User: The target is the molybdopterin synthase sulfur carrier subunit: MLDVKYFGAVAEKTKVDGETLAISNLSLQELVDELEQKYDLSSLSYSIAVNQKMVQDTNSYMLMSNDVVALLPPFAGG
The starting antibody Fv, numbered sequentially along each chain, is: VH: QVQLQQPGAELVKPGASVKMSCKASGYDFDFSDFTWVKQRPGQGLEWIGDINAKYGRINYNEKFKSKATLTVDTSSSTAYMQLRSLTSEDSAVYYCARADPFIDPDSKLSSYWGQGTSVTVSS VL: DIVLTQSPVSLAVSLGQRATISCRASESVSDGDRSSMYWYQQKPGQAPKLLIYRDSKLASGIPARFSGSGSRTDFTLTIHPVEADDVATYYCQQLYGNIYTFGGGTKLEIK

Co-folded model of the target and the binder:
Amino acid sequence: MLDVKYFGAVAEKTKVDGETLAISNLSLQELVDELEQKYDLSSLSYSIAVNQKMVQDTNSYMLMSNDVVALLPPFAGG
Amino acid sequence: QVQLQQPGAELVKPGASVKMSCKASGYDFDFSDFTWVKQRPGQGLEWIGDINAKYGRINYNEKFKSKATLTVDTSSSTAYMQLRSLTSEDSAVYYCARADPFIDPDSKLSSYWGQGTSVTVSS
Amino acid sequence: DIVLTQSPVSLAVSLGQRATISCRASESVSDGDRSSMYWYQQKPGQAPKLLIYRDSKLASGIPARFSGSGSRTDFTLTIHPVEADDVATYYCQQLYGNIYTFGGGTKLEIK
């Protein structure tokens, strides 16, 4: 199982702060595609972290059970 | 109501192949996996592999890589497992299983199992 | 390769008492708090039924007298109070790295 966490503008669209997925053997990009379709997120800008580490190449990252995926909107500068 | 339909029994000869089905009905979880489990008479459970119905990705138990082939037909919501080069060691009940792919924070996991296909390999 | 060892192989418990079933993993999962132990009940002639997922979470429709606990290599299923309907074989199962491993099973009987 995987955990997904939603923050800021992403969480406003999902209406939940996170959820658990009973899936396995997907790339991170495939998971992102499913979430964007489910919650209509394609208009948002956000970054993705897995297990508290930023992931740039989502196509090459293969998810493992117990991974925690975070969808992080950009910060407002500072 | 989610149901996984499996044929009840298959009688096959040694050396032959058998292809069994697992048809999902009631609610179609194309994003979730179909998982296959073997249980020989009087013995425990053994994981064979799983296949994602939408992306077609397969994860096999290494022990079964040369024995089983998993496929899926998304248009009919049916998963298939083919077992080849059958021997008496393949006589078992074979279960398919699925789970709801998304679990809201206040929900509990629902898991669904077929009733199993009893394969008998007889000389 | 993770091996799950269940103990005892069988046990008999009086109605209303506590049953305790142990499952030991040959290897610990990294980040101890992300254990992925599952427990199943199977009655003769029936498919397995999920009781507990992610170590301690009750599956849908499962009564609270079933509970799971443990971490790292040592996990426990507890049934309290035991009822006549609990006569079954219980399996632990671990999912780590997309590999499923089952324990050998523990048969519960009423004495």
């Amino acid at each position: 199982m995987l955990d997904v966490k939603y923050f800021g503008a992403v969480a406003e669209k999902t209406k939940v702060d996170g959820e658990t997925l009973a899936i396995s053997n997907l790339s991170l990009q495939e998971l992102v595609d499913e979430l964007e379709q489910k919650y209509d997120l394609s208009s948002l800008s956000y970054s993705i972290a897995v297990n508290q580490k930023m992931v740039q190449d989502t196509n090459s990252y293969m998810l493992m059970s117990n991974d925690v995926v975070a969808l992080l909107p950009p910060f407002a500068g500072g | 109501q989610v149901q996984l339909q499996q044929p009840g029994a298959e009688l096959v000869k040694p050396g032959a192949s058998v292809k069994m089905s697992c048809k999902a009905s009631g609610y179609d979880f194309d994003f979730s996996d179909f998982t296959w489990v073997k249980q020989r008479p009087g013995q425990g459970l053994e994981w064979i592999g799983d296949i994602n119905a939408k992306y077609g990705r397969i994860n096999y138990n290494e022990k079964f890589k040369s024995k089983a082939t998993l496929t899926v037909d998304t248009s009919s919501s049916t998963a298939y497992m083919q077992l080849r080069s059958l021997t008496s060691e393949d006589s078992a009940v074979y279960y398919c299983a699925r789970a709801d792919p998304f679990i809201d924070p206040d929900s509990k996991l629902s898991s669904y199992w077929g009733q199993g296909t009893s394969v008998t390999v007889s000389s | 390769d993770i091996v799950l060892t269940q103990s005892p192989v069988s046990l008999a418990v009086s109605l209303g008492q506590r049953a305790t079933i142990s499952c030991r993993a040959s290897e610990s999962v990294s980040d101890g708090d992300r254990s992925s132990m599952y427990w199943y009940q199977q009655k003769p002639g029936q498919a397995p039924k999920l009781l507990i997922y992610r170590d301690s979470k009750l599956a849908s429709g499962i009564p609270a007298r079933f509970s799971g606990s443990g971490s790292r290599t040592d996990f426990t299923l507890t049934i309290h109070p035991v009822e006549a309907d609990d006569v079954a074989t219980y399996y632990c199962q671990q999912l780590y790295g997309n590999i499923y491993t089952f324990g050998g099973g523990t048969k519960l009987e009423i004495k």

Expert: Every structure and outcome here reflects a computed view of the interface, not a laboratory measurement.

User: The first trial makes heavy-chain Y55I and light-chain S36G. Y55 lies against target L26, E30 and E34 and hydrogen-bonds to E34, while S36 grazes target N66. How does affinity compare with the parent sequence?

Expert: Predicted affinity is far lower. No reliable binding pose emerges, so the cause is uncertain, but isoleucine cannot supply tyrosine's ring or hydrogen bond.

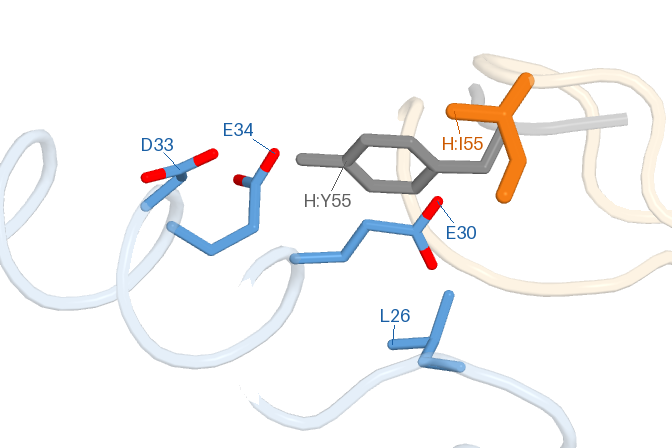
Heavy-chain Y55I overlaid on the parent's pose, with the old side chain gray, the new one orange, and target L26, E30, D33 and E34 blue. Throughout, dashed lines are the polar contacts of just the one model drawn; the text counts only contacts that most of the models share.

User: Does heavy-chain Y55F bind more tightly when paired with heavy-chain N59Q, at a position that skims target N25?

Expert: No, it is predicted to bind far less tightly. Q59 still skims N25, and F55 rests on target L26 and E30 but loses E34. The missing hydroxyl is a likely cause, though neither substitution is tested alone.

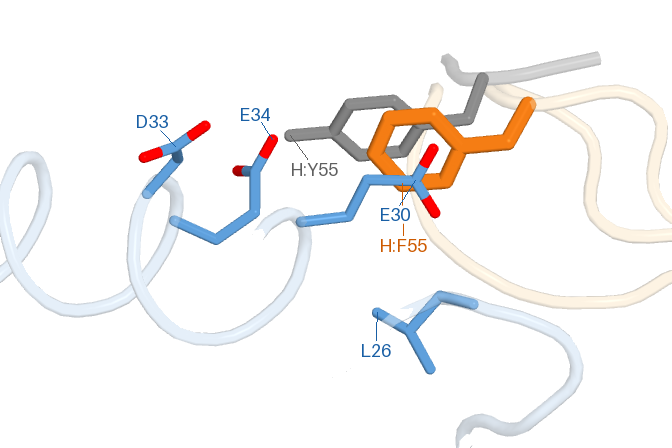
Heavy-chain Y55F beside target L26, E30, D33 and E34.

User: Is the binder improved by heavy-chain D106S and light-chain G97N? D106 has no lasting target contact, and G97 only brushes target M64 and S65.

Expert: It appears so in the prediction, and both join the parent sequence. S106 stays off the target, while N97 packs against M64 and makes a backbone hydrogen bond with S65, as light-chain N98 now does too. A better-seated light-chain loop may outweigh heavy-chain I103 losing target M1.

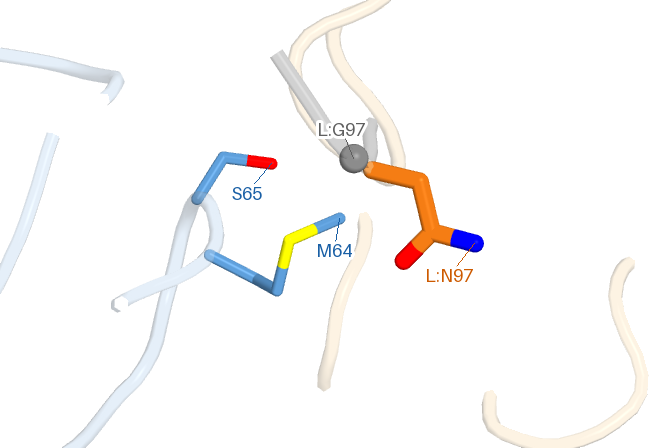
Light-chain G97N beside target M64 and S65.

User: Heavy-chain Y55K and light-chain N97S replace the tyrosine bonded to target E34 and the asparagine on target M64 and S65. Does this variant bind less well?

Expert: Yes, far less well by prediction, with no dependable pose. A positive charge near the target's glutamates apparently cannot replace tyrosine, though shortening N97 may also hurt.

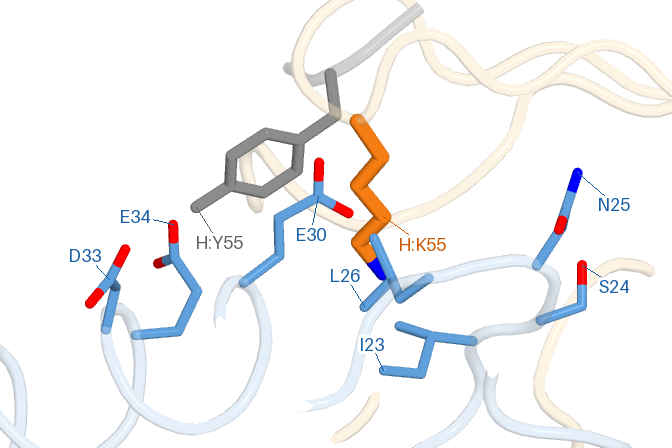
Heavy-chain Y55K overlaid on the parent's pose, near target L26, E30 and E34.

User: Is binding enhanced by heavy-chain L109I and light-chain Y96I? L109 rests on target M1, and Y96 grazes target S65.

Expert: No, predicted binding is greatly diminished. The placement is too uncertain for contacts to explain why, although leucine's particular shape may matter beside M1.

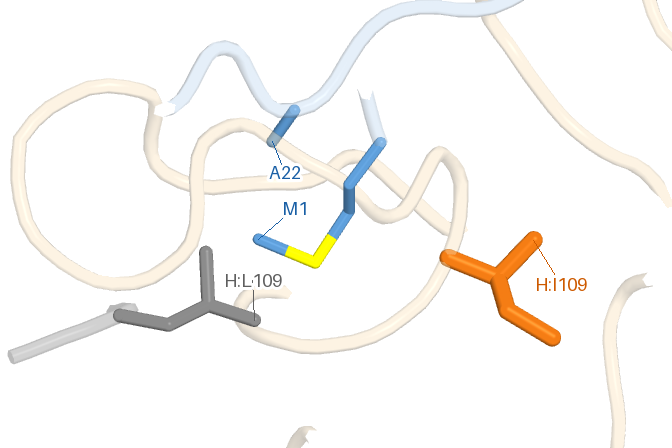
Heavy-chain L109I overlaid on the parent's pose, near target M1 and A22.

User: What is the verdict on heavy-chain R57E and I103R? R57 lies along target N25, L26, E30 and M62, forming a salt bridge with E30. I103 packs against target T20, and their backbones hydrogen-bond.

Expert: Strongly detrimental, as modelled. E57 still reaches N25 and M62 but puts a negative charge beside E30, and R103 loses its hold on the target. Charge repulsion and the broken backbone pairing probably both contribute.

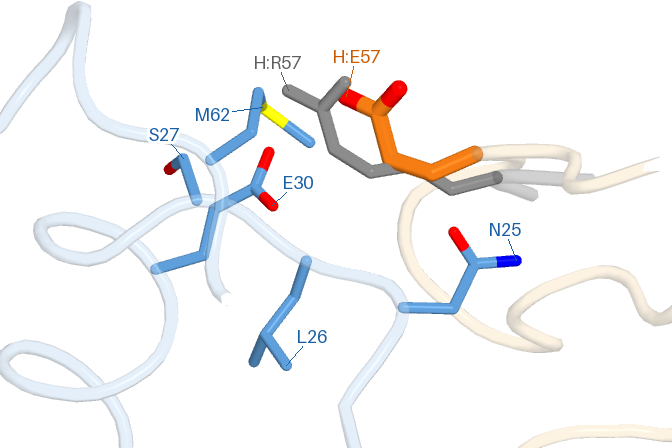
Heavy-chain R57E among target N25, L26, E30 and M62.

User: Imagine the parent sequence with heavy-chain S32G and P101V. S32 brushes target I23, and P101 shares a backbone hydrogen bond with target A22. How does affinity compare?

Expert: Predicted affinity is higher, and both substitutions carry forward. G32 still brushes I23, while V101 keeps the backbone bond and adds packing against target L21 and I23. Heavy-chain N52 gains a hydrogen bond to the target's N25 backbone, and heavy-chain F102 and I103 reach target L35 and M1, respectively. Fuller hydrophobic coverage plausibly explains the pair's benefit.

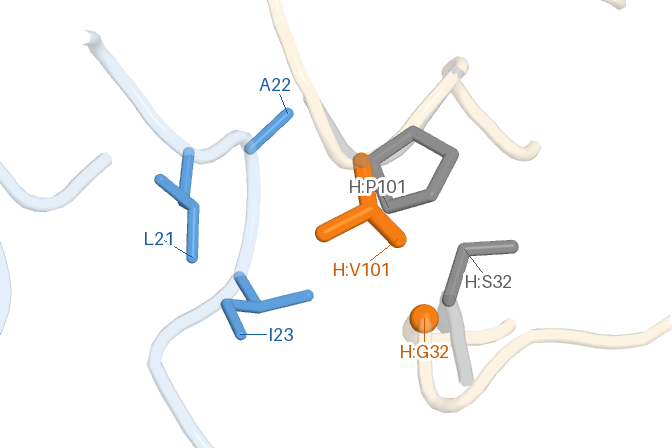
Heavy-chain P101V and S32G beside target L21, A22 and I23.

User: Do heavy-chain F31N and L109P tighten binding? F31 sits against target I23, L26 and E34, and L109 against target M1.

Expert: No, computed binding is far weaker, with no settled pose. Asparagine gives up a large nonpolar surface and proline may distort its loop, so either could be responsible.

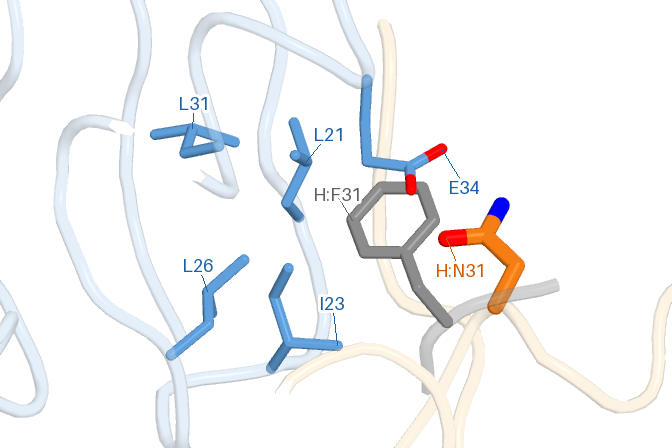
Heavy-chain F31N overlaid on the parent's pose, near target I23, L26 and E34.

User: Is the binder improved by heavy-chain F102P and light-chain Y38F? F102 covers target E19, L21, L35 and K38, while Y38 touches target M1.

Expert: It appears not; predicted binding worsens sharply. F38 keeps M1, but P102 only skims the target, and heavy-chain V101 loses its backbone bond with target A22. Proline probably both removes the ring's packing and disturbs the neighbouring backbone.

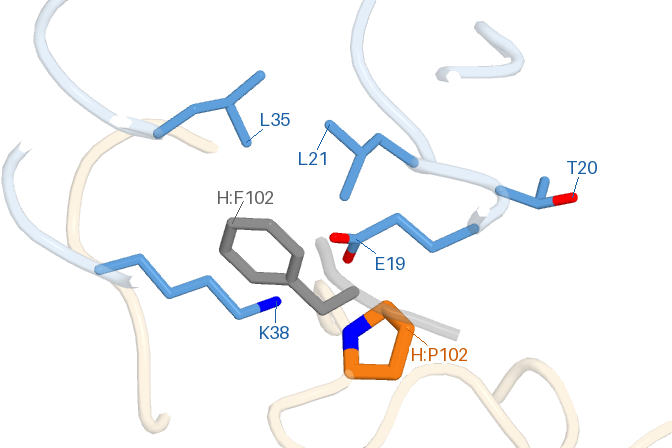
Heavy-chain F102P among target E19, L21, L35 and K38.

User: Does a variant with light-chain R34Q and N97M bind less well? R34 lightly touches target N51, N66 and V68, and N97 holds target M64 and S65.

Expert: Yes, it is expected to bind much less well. Q34 merely grazes target M1, and M97 makes no persistent contact. Together with the N97S trial, this suggests that asparagine suits the position, though both trials include another substitution.

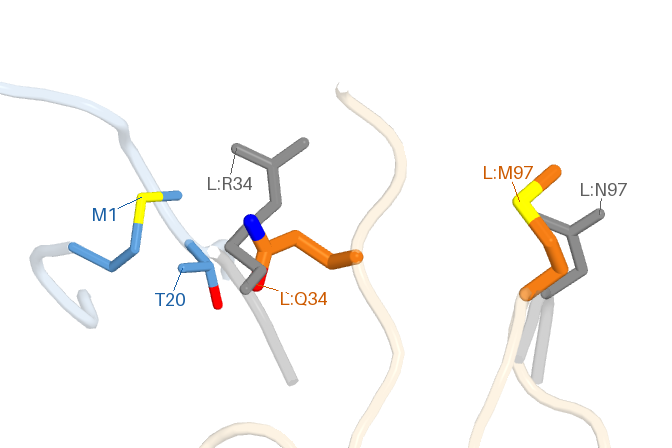
Light-chain R34Q and N97M, with the parent overlaid on the new pose and target M1 and T20 drawn.

User: Is binding enhanced by heavy-chain I58Y and P105Y? The old residues just reach target N25 and G18, respectively.

Expert: No, predicted binding is essentially unaltered, and the parent sequence stays. Y58 grazes N25, Y105 has no stable contact, and heavy-chain D50 loses a backbone hydrogen bond with N25. Both substituted positions seem peripheral.

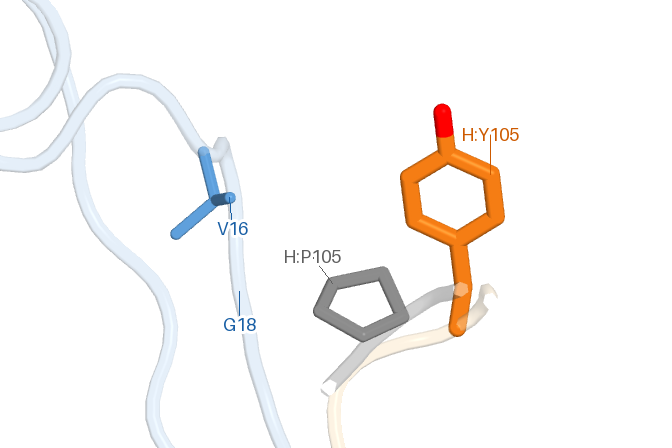
Heavy-chain P105Y near target V16 and G18.

User: What is the verdict on heavy-chain Y55G and light-chain R34Y? Y55 contacts target E30 and E34, and R34 skims target N51, N66 and V68.

Expert: Strongly detrimental in the prediction, which finds no convincing pose. Every trial replacing Y55 fares far worse, suggesting that its ring and hydroxyl both matter, although R34Y may share the blame here.

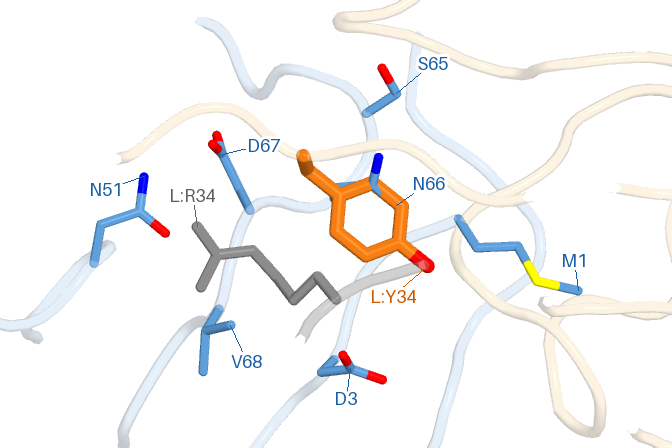
Light-chain R34Y overlaid on the parent's pose, near target N51, N66 and V68.

User: Imagine heavy-chain F29D and K108G, at positions with no consistent target contact. How does affinity compare?

Expert: Modelled affinity is higher, so both enter the parent sequence. Neither new residue engages the target. Heavy-chain D33 and R57 gain backbone-mediated hydrogen bonds with target N25 as heavy-chain N52 loses its own. Near target E34, heavy-chain K54 loses packing and heavy-chain D30 brings a like charge. These mixed changes do not clearly explain the gain, which may come from altered loop shape.

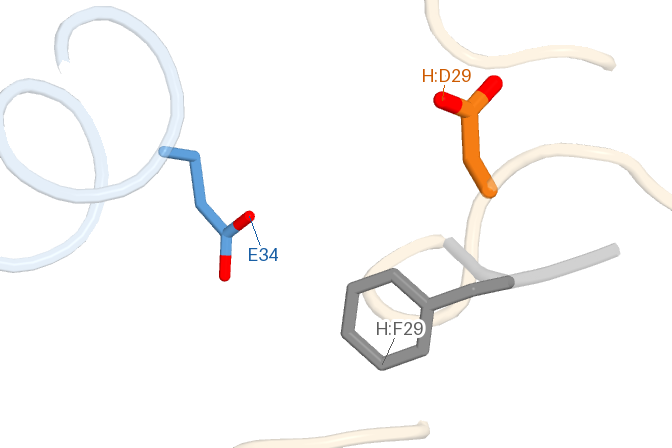
Heavy-chain F29D shown with target E34.

User: Do heavy-chain F31N and N59F give tighter binding? F31 now rests on target I23 and E34, and N59 brushes target N25.

Expert: No, predicted binding is weaker. N31 hydrogen-bonds to E34 but leaves I23, F59 still only brushes N25, and heavy-chain D50 loses a hydrogen bond to N25. The new polar contact seemingly cannot make up for the lost ring.

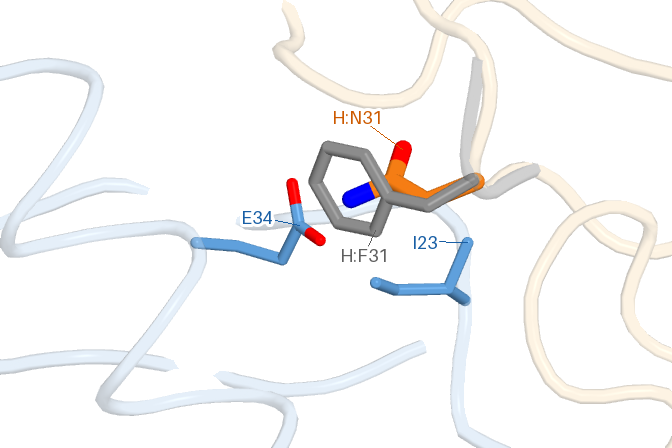
Heavy-chain F31N beside target I23 and E34.

User: Is the binder improved by heavy-chain F31V and L109Y, replacing that same phenylalanine and the leucine on target M1?

Expert: It appears not; computed binding worsens. V31 retains target I23 and E34, and Y109 touches target M1 and A22, but heavy-chain D33 loses its bond to the target's N25 backbone. Valine may fill the space less fully, or tyrosine may shift the fit.

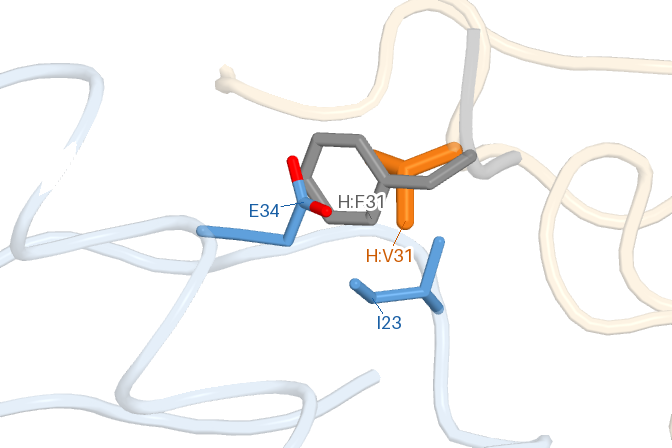
Heavy-chain F31V beside target I23 and E34.

User: Which design is best overall, and what does this target want?

Expert: The best carries heavy-chain F29D, S32G, P101V, D106S and K108G with light-chain G97N. Its interface is confidently modelled, and it is predicted to bind far better than the start: VH: QVQLQQPGAELVKPGASVKMSCKASGYDDDFGDFTWVKQRPGQGLEWIGDINAKYGRINYNEKFKSKATLTVDTSSSTAYMQLRSLTSEDSAVYYCARADVFIDPSSGLSSYWGQGTSVTVSS VL: DIVLTQSPVSLAVSLGQRATISCRASESVSDGDRSSMYWYQQKPGQAPKLLIYRDSKLASGIPARFSGSGSRTDFTLTIHPVEADDVATYYCQQLYNNIYTFGGGTKLEIK

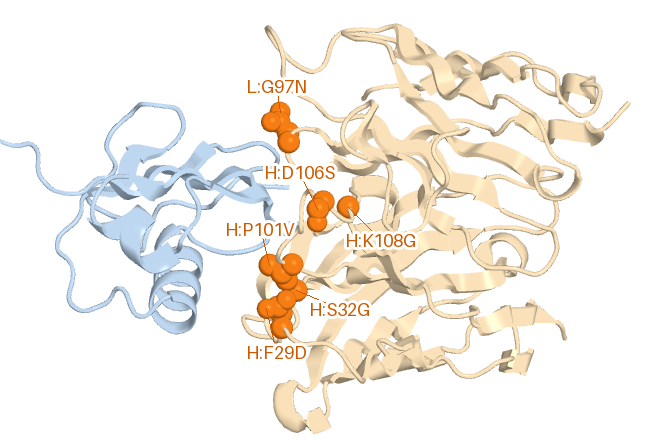
The final complex, with the target pale blue, the binder pale orange and the substituted side chains as orange spheres.

The predictions favor hydrophobic heavy-chain V101, F102 and I103 along target E19 to I23, with backbone hydrogen bonds to target T20 and A22. At the acidic helix bearing target E30 and E34, they favor heavy-chain Y55 for its ring and hydroxyl, positively charged heavy-chain K54 and R57, and aromatic heavy-chain F31 reaching across to target I23.

Target M1 is cradled by heavy-chain L109 and light-chain Y38, Y53 and R54, the last also forming a salt bridge with target D3. Small polar side chains suit the target's loops, with heavy-chain D33 and D50 at target N25 and light-chain N97 and N98 at target M64 and S65.

Because the substitutions come in pairs, individual effects remain inferences. The predictions argue against replacing heavy-chain F31, Y55 or L109 or light-chain N97, reversing the charge at heavy-chain 57, or putting proline at heavy-chain 102 or arginine at heavy-chain 103.